# Shaping a minibinder against orotate phosphoribosyltransferase

The starting design is a 64-residue minibinder that lays two helices and their connecting loop against its target, a Streptomyces orotate phosphoribosyltransferase. Every structure and every effect on binding described here comes from computational prediction, not from a laboratory test.

Target: MTAPTTSAVLADRITAAFQPGPYQLPDGRTLDSYFDPYQLTCDPLLLRETAAALAALLPPDTEVVAGPALAAIPLVTAISLQTGLPAAYVRAAPKEHGTWRQIEGADLEGRRTVLIDDTARSGASVLYGARLLRIAGARVTTALCVLDRDAGATTLLTEHRMTLSALLTDPGSVR

Starting binder: MKLTKEELAEKIFTETVKAHKKLKRELREKGIIPNEENPEYIKYREKIFKSVQKLFDEFEKRFL

The two are predicted to dock like this:
Amino acid sequence: MTAPTTSAVLADRITAAFQPGPYQLPDGRTLDSYFDPYQLTCDPLLLRETAAALAALLPPDTEVVAGPALAAIPLVTAISLQTGLPAAYVRAAPKEHGTWRQIEGADLEGRRTVLIDDTARSGASVLYGARLLRIAGARVTTALCVLDRDAGATTLLTEHRMTLSALLTDPGSVR
Amino acid sequence: MKLTKEELAEKIFTETVKAHKKLKRELREKGIIPNEENPEYIKYREKIFKSVQKLFDEFEKRFL
């Protein structure tokens, strides 16, 4: 579902974060373009506006915002600052010691937590982050992202009792 | 006898650590570029994390 709160101006700025191709994958395939979330988060006005649009999608009973390293962290922090909600951060990999914790920041036990990510494709990465939050005790039923590539994420997340909302849905079709 | 919620959460933590260590080792040994647009990387990651996914599935079924 594309967010009704995403203004035409913000949608244009999100679209401008696409890097025109060709982008060559290691297996020799070429993409026409790719989305670079750092183009949104490196600019303070874009980060503020993007975070505000995401925050407007938060369920009213949200208690924590969380997201994975690295690209989503600026979004999580900016949303936390704007909303006053505590933040949690998902490491890319657990600490190497056997008392592992892959989640940093706020206590999650019993709290309604929304997962923030920059991009969703198949949804596998979003689901993995959500599952880590759930193991840590969080109640996670909502994920938000800047860009949904419309590549199966909504279906996958629905199968795991989650909804996905995005500021923009763009499968990367030819312009 | 089935694991308790706490025991299953602990098992998921330990198996996730093992899976990440195995993934890091195998990517290096096989020269696989860890890139989300690389299908070979995605395939290997899914293979290595399959047992962890099953534990997540059990946790969700029983406790969520």

On binder helix 1, Phe13, Val17 and His20 cover the target's loop residues Ala93, Pro94 and Trp100. In the connecting loop, Glu37 pairs with target Arg121. Helix 2 follows a target helix: Phe49 and Phe56 rest on its Tyr128, Phe56 and Phe59 on Ile135, and Asp57 and Glu60 meet its arginines, Arg131 and Arg134.

Each design alters the incumbent, the best design so far, and is compared with it. Changes are always in the binder. Residues numbered above 64 belong to the target, and lower numbers are the binder's unless marked otherwise.

## Around the target's Tyr128

Design 1 changes Thr16 to Leu and Leu64 to Gln, which is predicted to be binding-neutral. On helix 1, leucine settles against Tyr128, which threonine only grazes. At the binder's tail, glutamine still lies on Arg134 but loses a backbone hydrogen bond to Arg161. The effects may cancel, or both may be small. The starting design remains the incumbent.

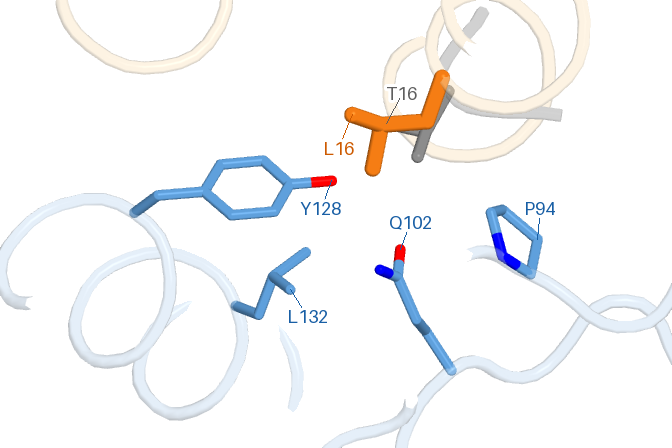
Thr16 to Leu near target Pro94, Gln102 and Tyr128, with the old side chain gray, the new one orange and target residues blue. In every panel, a dashed line is a polar contact in that particular model; the description keeps to bonds found in a majority of the models.

Design 2, with Phe56 to Glu and Glu60 to Asp, is predicted to bind less well than the incumbent. Glu56 adds a salt bridge to Arg131 but loses the ring's contact with Tyr128. The shorter Asp60 keeps both salt bridges but no longer lies against Arg131. An extra charge pair apparently cannot replace the lost packing, and both changes are dropped.

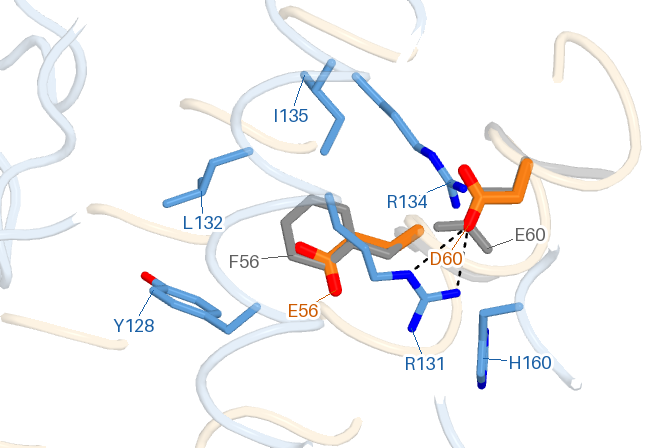
Phe56 to Glu and Glu60 to Asp beside target Tyr128, Arg131, Arg134 and Ile135.

Under Lys21 to Asn and Phe56 to Gln, design 3 is expected to form a weaker interface. Position 21, on helix 1, only brushes Glu96 either way. Gln56 keeps Arg131 but gives up Tyr128 and Ile135, and Glu60 loses its packing on Arg131. A polar side chain again seems a poor match for this largely nonpolar patch, and the incumbent stands.

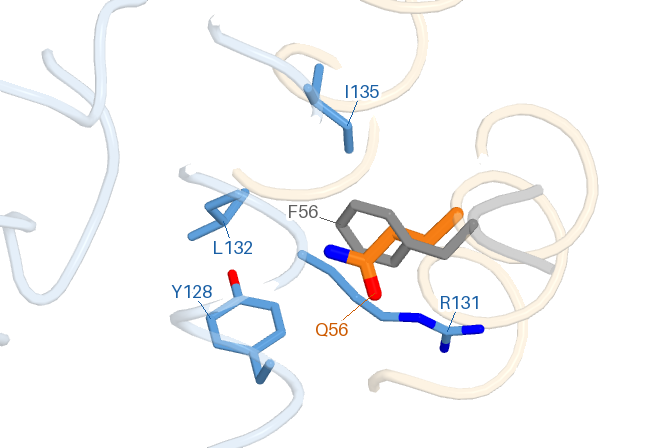
Phe56 to Gln among target Tyr128, Arg131, Leu132 and Ile135.

Design 4 makes Glu46 to Asp and Phe49 to Tyr, a predicted improvement on the incumbent. Both lie on helix 2, where position 46 has no lasting target contact as either acid. Tyr49 keeps Tyr128 and extends to Ala124 and Ser125. That wider footprint is a plausible cause, although neither change is tested alone. This design becomes the incumbent.

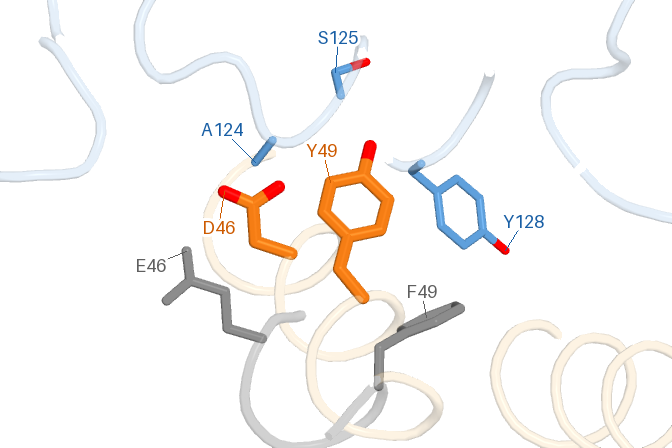
Phe49 to Tyr and Glu46 to Asp, with target Ala124, Ser125 and Tyr128.

## The Pro94 loop and the arginine pair

In design 5, His20 to Trp and Leu64 to Asp leave predicted binding about where it was. Tryptophan covers Ala93 and Pro94 as histidine does, and hydrogen-bonds to Tyr128. Asp64 trades leucine's packing and backbone hydrogen bond for a salt bridge to Arg134. Position 20 seems to have room for a larger ring, but neither change is kept.

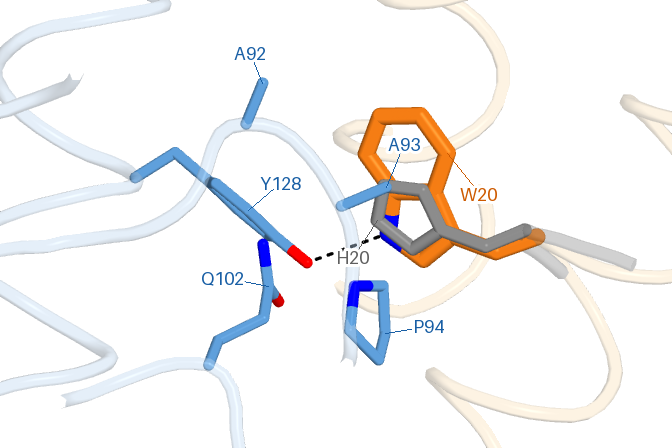
His20 to Trp near target Ala93, Pro94 and Tyr128.

Design 6, with Tyr49 to Phe and Glu60 to Lys, is likely to bind far less well than the incumbent. The prediction finds no reliable placement for it, so its contacts cannot be read. Phe49 only restores the starting residue, so suspicion falls on Lys60, which puts a positive charge where glutamate paired with Arg131 and Arg134. The design is discarded.

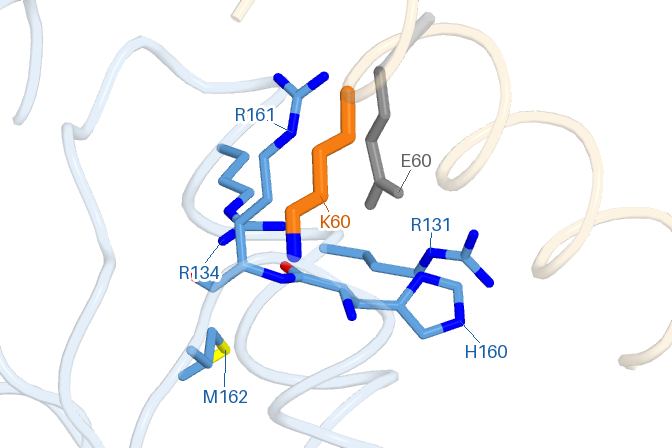
Glu60 to Lys by target Arg131 and Arg134, with the variant laid onto the earlier design's pose.

Design 7 combines His20 to Glu, Tyr41 to Phe, Tyr49 to Phe and Leu64 to Gly, and its modelled interface becomes much weaker. The binder shifts, and Glu20 leaves Ala93 and Pro94, barely reaching Tyr128. Positions 49 and 64 lose their hold on the target, while position 41, on helix 2, has none before or after. With so many contacts gone, no single change can be blamed, and none is kept.

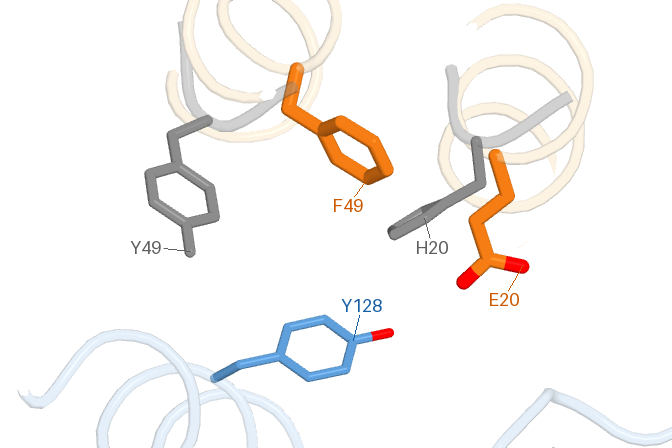
His20 to Glu and Tyr49 to Phe near target Tyr128, with the old binder laid onto the new pose.

Design 8 carries Glu10 to Asp, His20 to Glu, Lys21 to Phe and Tyr41 to Phe, a large predicted regression. The binder shifts, and helix 1 loses two salt bridges present in the incumbent, Glu10 to Arg101 and Lys21 to Glu96. Position 41 still makes no steady contact. Glu20 hydrogen-bonds to Tyr128 but again leaves Ala93 and Pro94, suggesting that a carboxylate covers them poorly. The incumbent holds.

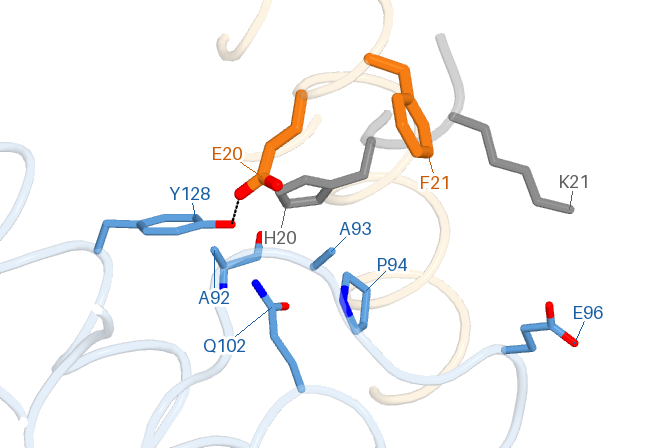
His20 to Glu and Lys21 to Phe, with target Ala93, Pro94, Glu96 and Tyr128.

In design 9, Lys21 to Leu, Pro39 to Leu, Phe56 to Tyr and Asp57 to Glu together hinder predicted binding severely. No dependable pose emerges. In the incumbent, Lys21 pairs with Glu96, Pro39 touches target Gln24, Asp57 pairs with Arg131, and Phe56 nestles among Tyr128, Arg131, Leu132 and Ile135. A hydroxyl may fit badly in that last site, but the cause is unresolved and all four changes are dropped.

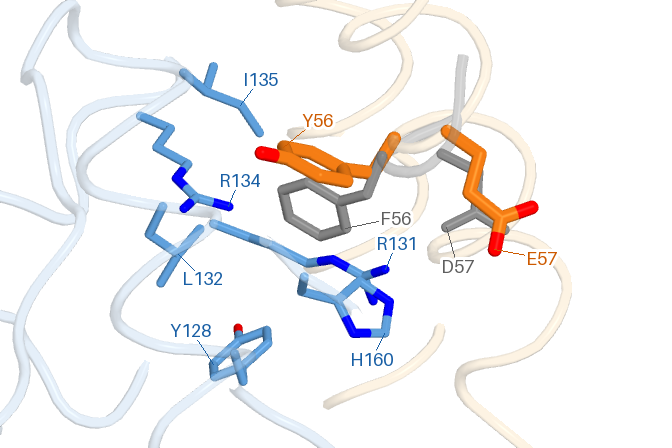
Phe56 to Tyr and Asp57 to Glu, with target Tyr128, Arg131, Leu132 and Ile135.

## The connecting loop and its flanking helices

Design 10, with Glu6 to Lys and Glu37 to Asp, is predicted to bind better than the incumbent. Position 6, on helix 1, has no steady target contact either way. In the incumbent, Glu37 simply rests on target Tyr34. Asp37 keeps that contact, hydrogen-bonds to the backbone of target Phe35, and pairs with Arg121 and Arg149, a basic site well suited to an acid. The pose also shifts, bringing Phe13 onto Gln102 and Leu132 and taking His20 off Ala93 and Pro94, so the gain may have several sources. This is the new incumbent.

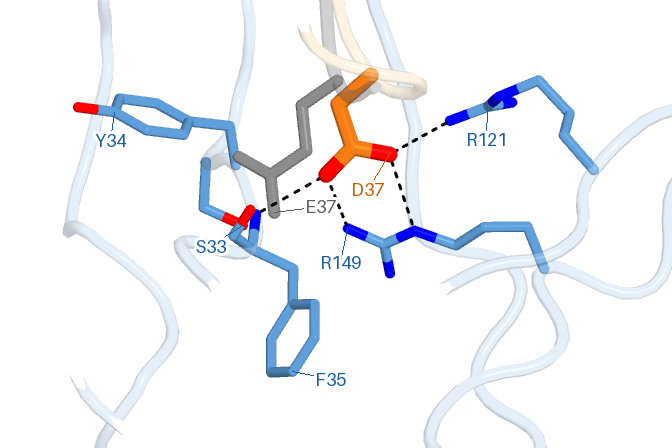
Glu37 to Asp near target Tyr34, Phe35, Arg121 and Arg149, with the old binder laid onto the new pose.

Under Arg45 to Asp and Leu64 to Val, design 11 is expected to form a far weaker interface. Position 45, on helix 2, only skims the target around Ser125 before and after, as position 64 does at Arg134, so local contacts explain little. The binder shifts, however, costing Phe13 its contact with Ile135 and breaking the hydrogen bonds from Thr16 to Gln102 and His20 to Tyr128. Neither change is kept.

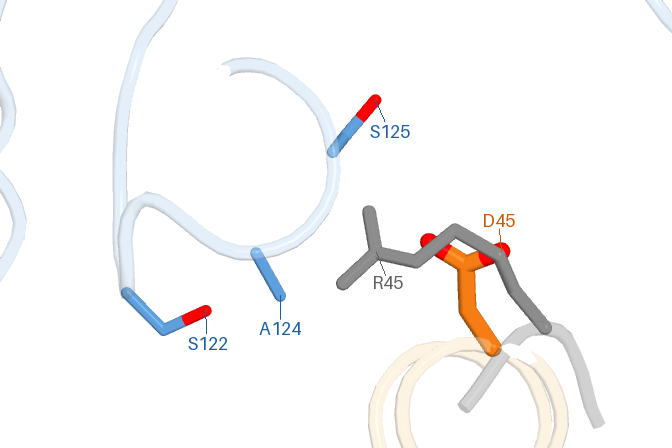
Arg45 to Asp beside target Ser122, Ala124 and Ser125.

Design 12 brings Thr16 to Ala, Lys21 to Tyr, Tyr49 to Phe and Gln53 to Asn, a computed improvement on the incumbent. Where Lys21 had no steady partner, Tyr21 lies on Pro94 and Glu96 and hydrogen-bonds to the Pro94 backbone. The pose shifts, returning His20 to Ala93 and Pro94. Ala16 gives up the hydrogen bond to Gln102, Phe49 retains only Tyr128, and Asn53, on helix 2, just brushes Arg131. Better coverage of the Pro94 loop may outweigh the losses. All four changes pass into the new incumbent.

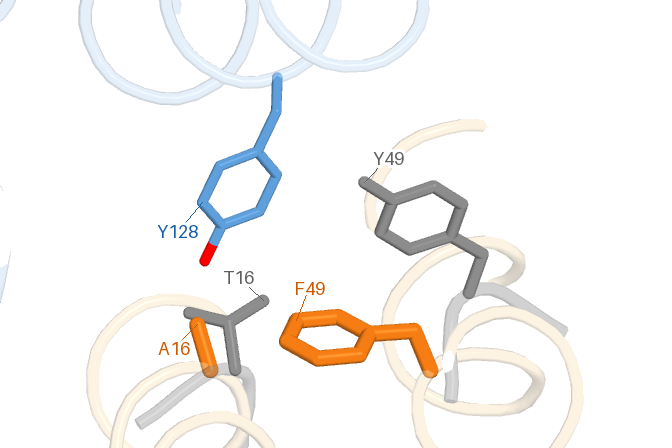
Tyr49 to Phe and Thr16 to Ala near target Tyr128, with the old binder laid onto the new pose.

## Across the two binder helices

In design 13, His20 to Arg and Pro39 to Gln hinder predicted binding. Arginine slips off Ala93 and Pro94, and neighbouring Tyr21 loses its backbone hydrogen bond. Position 39, at the start of helix 2, gives up only a faint touch on target Asp27. A ring seems to suit position 20 better than a flexible, charged chain, and the incumbent stays.

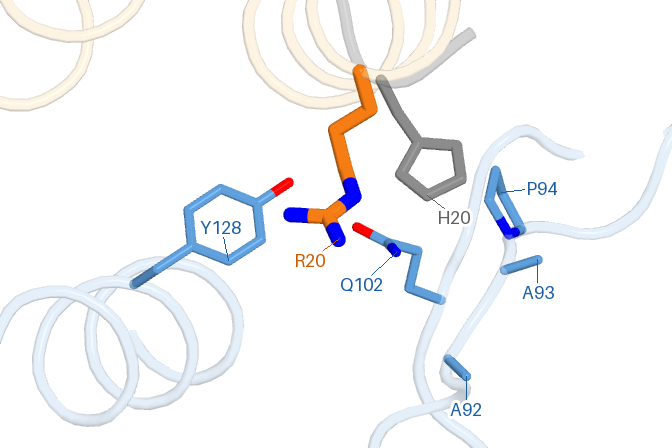
His20 to Arg, with target Ala92, Ala93, Pro94 and Tyr128.

Design 14, with Glu36 to Leu, Phe49 to Tyr, Phe59 to Tyr and Glu60 to Trp, is likely to bind far less well than the incumbent. It has no trustworthy pose. Glu36, in the loop, had only glancing contacts, and Tyr49 has been accommodated before. More suspect are Tyr59, which adds a hydroxyl to the ring lying on Arg134 and Ile135, and Trp60, which cannot form glutamate's two salt bridges. The design is set aside.

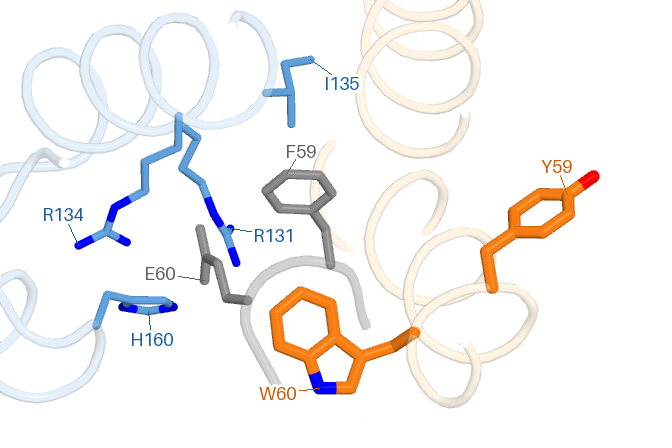
Glu60 to Trp and Phe59 to Tyr by target Arg131, Arg134 and Ile135, with the variant laid onto the earlier design's pose.

Under Phe13 to Val and Arg45 to Glu, design 15 is predicted to form a much weaker interface. The binder takes a different pose, in which neither position holds the target. Phe13 had spanned Trp100, Ile135 and Ala136, a patch that valine is probably too small to fill. Arg45 only grazed Ala124, but this is the second large loss with an acid there, so it may share the blame. Both changes are dropped.

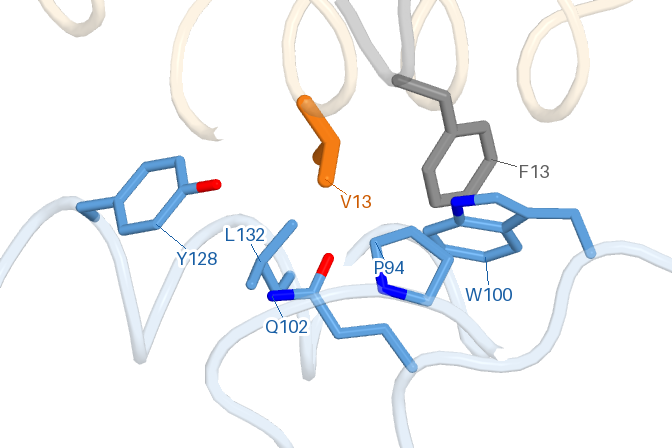
Phe13 to Val near target Pro94, Trp100 and Leu132, with the old binder laid onto the new pose.

Design 16 makes Tyr21 to Phe and Asp37 to Glu, with no clear predicted change from the incumbent. Phe21 still covers Pro94 and Glu96, without the hydrogen bond. Glu37 loses aspartate's packing on target Leu25 and its salt bridge to Arg121. Neither polar contact appears essential in this setting, and the incumbent is retained.

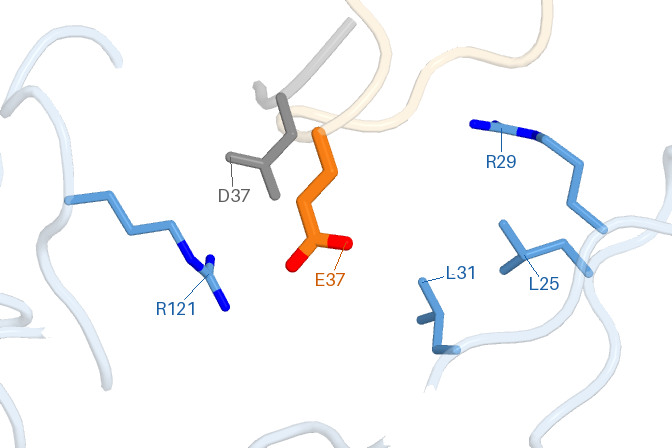
Asp37 to Glu among target Leu25, Arg29, Leu31 and Arg121.

In design 17, Val17 to Ala and Phe56 to Val hinder predicted binding greatly. Ala17 keeps Pro94 but no longer reaches Trp100, and Val56 keeps Arg131 and Ile135 but loses Tyr128. Glu60 also loses its salt bridge to Arg134. Both new residues are nonpolar, so size seems to matter as well as hydrophobicity. Neither is kept.

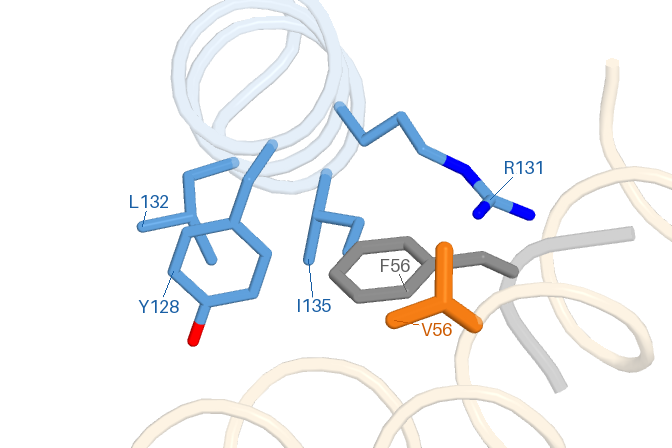
Phe56 to Val, with target Tyr128, Arg131, Leu132 and Ile135.

## What the target asks of a binder

The best design overall is design 12, predicted to bind far better than the start, with a confidently modelled interface. It carries Lys6, Ala16, Tyr21, Asp37, Asp46 and Asn53, with position 49 back at phenylalanine.

Final binder: MKLTKKELAEKIFTEAVKAHYKLKRELREKGIIPNEDNPEYIKYRDKIFKSVNKLFDEFEKRFL

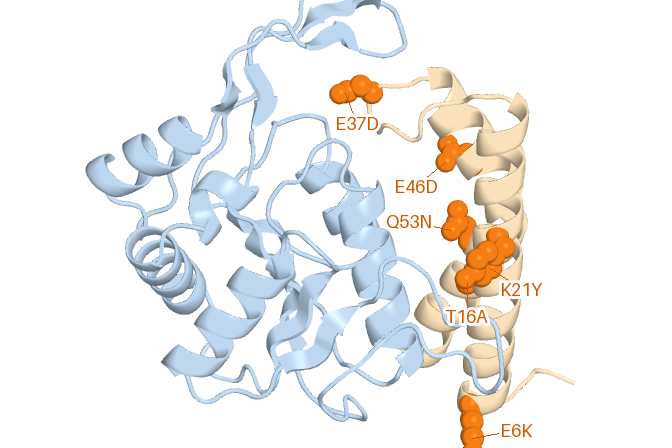
The final complex, with the target pale blue, the binder pale orange and side chains that differ from the start as orange spheres.

The predictions favor full-sized nonpolar side chains at the centre of the interface: Phe13 and Val17 on Trp100, Phe56 across Tyr128, Arg131 and Ile135, and Ile12 and Phe59 on Ile135. They favor rings over the Pro94 loop, with histidine or tryptophan at 20 and, alongside the other changes of design 12, tyrosine or phenylalanine at 21. Position 49 accepts either phenylalanine or tyrosine against Tyr128, depending on its context. Acids suit the target's arginines, with Asp57 and Glu60 at Arg131 and Arg134, and aspartate or glutamate at 37 near Arg121.

Most changes come in groups, so the cautions are inferences. The predictions disfavor shrinking positions 13, 17 or 56, making 56 polar, placing glutamate or arginine at 20, putting an acid at 45, and removing the negative charge at 60.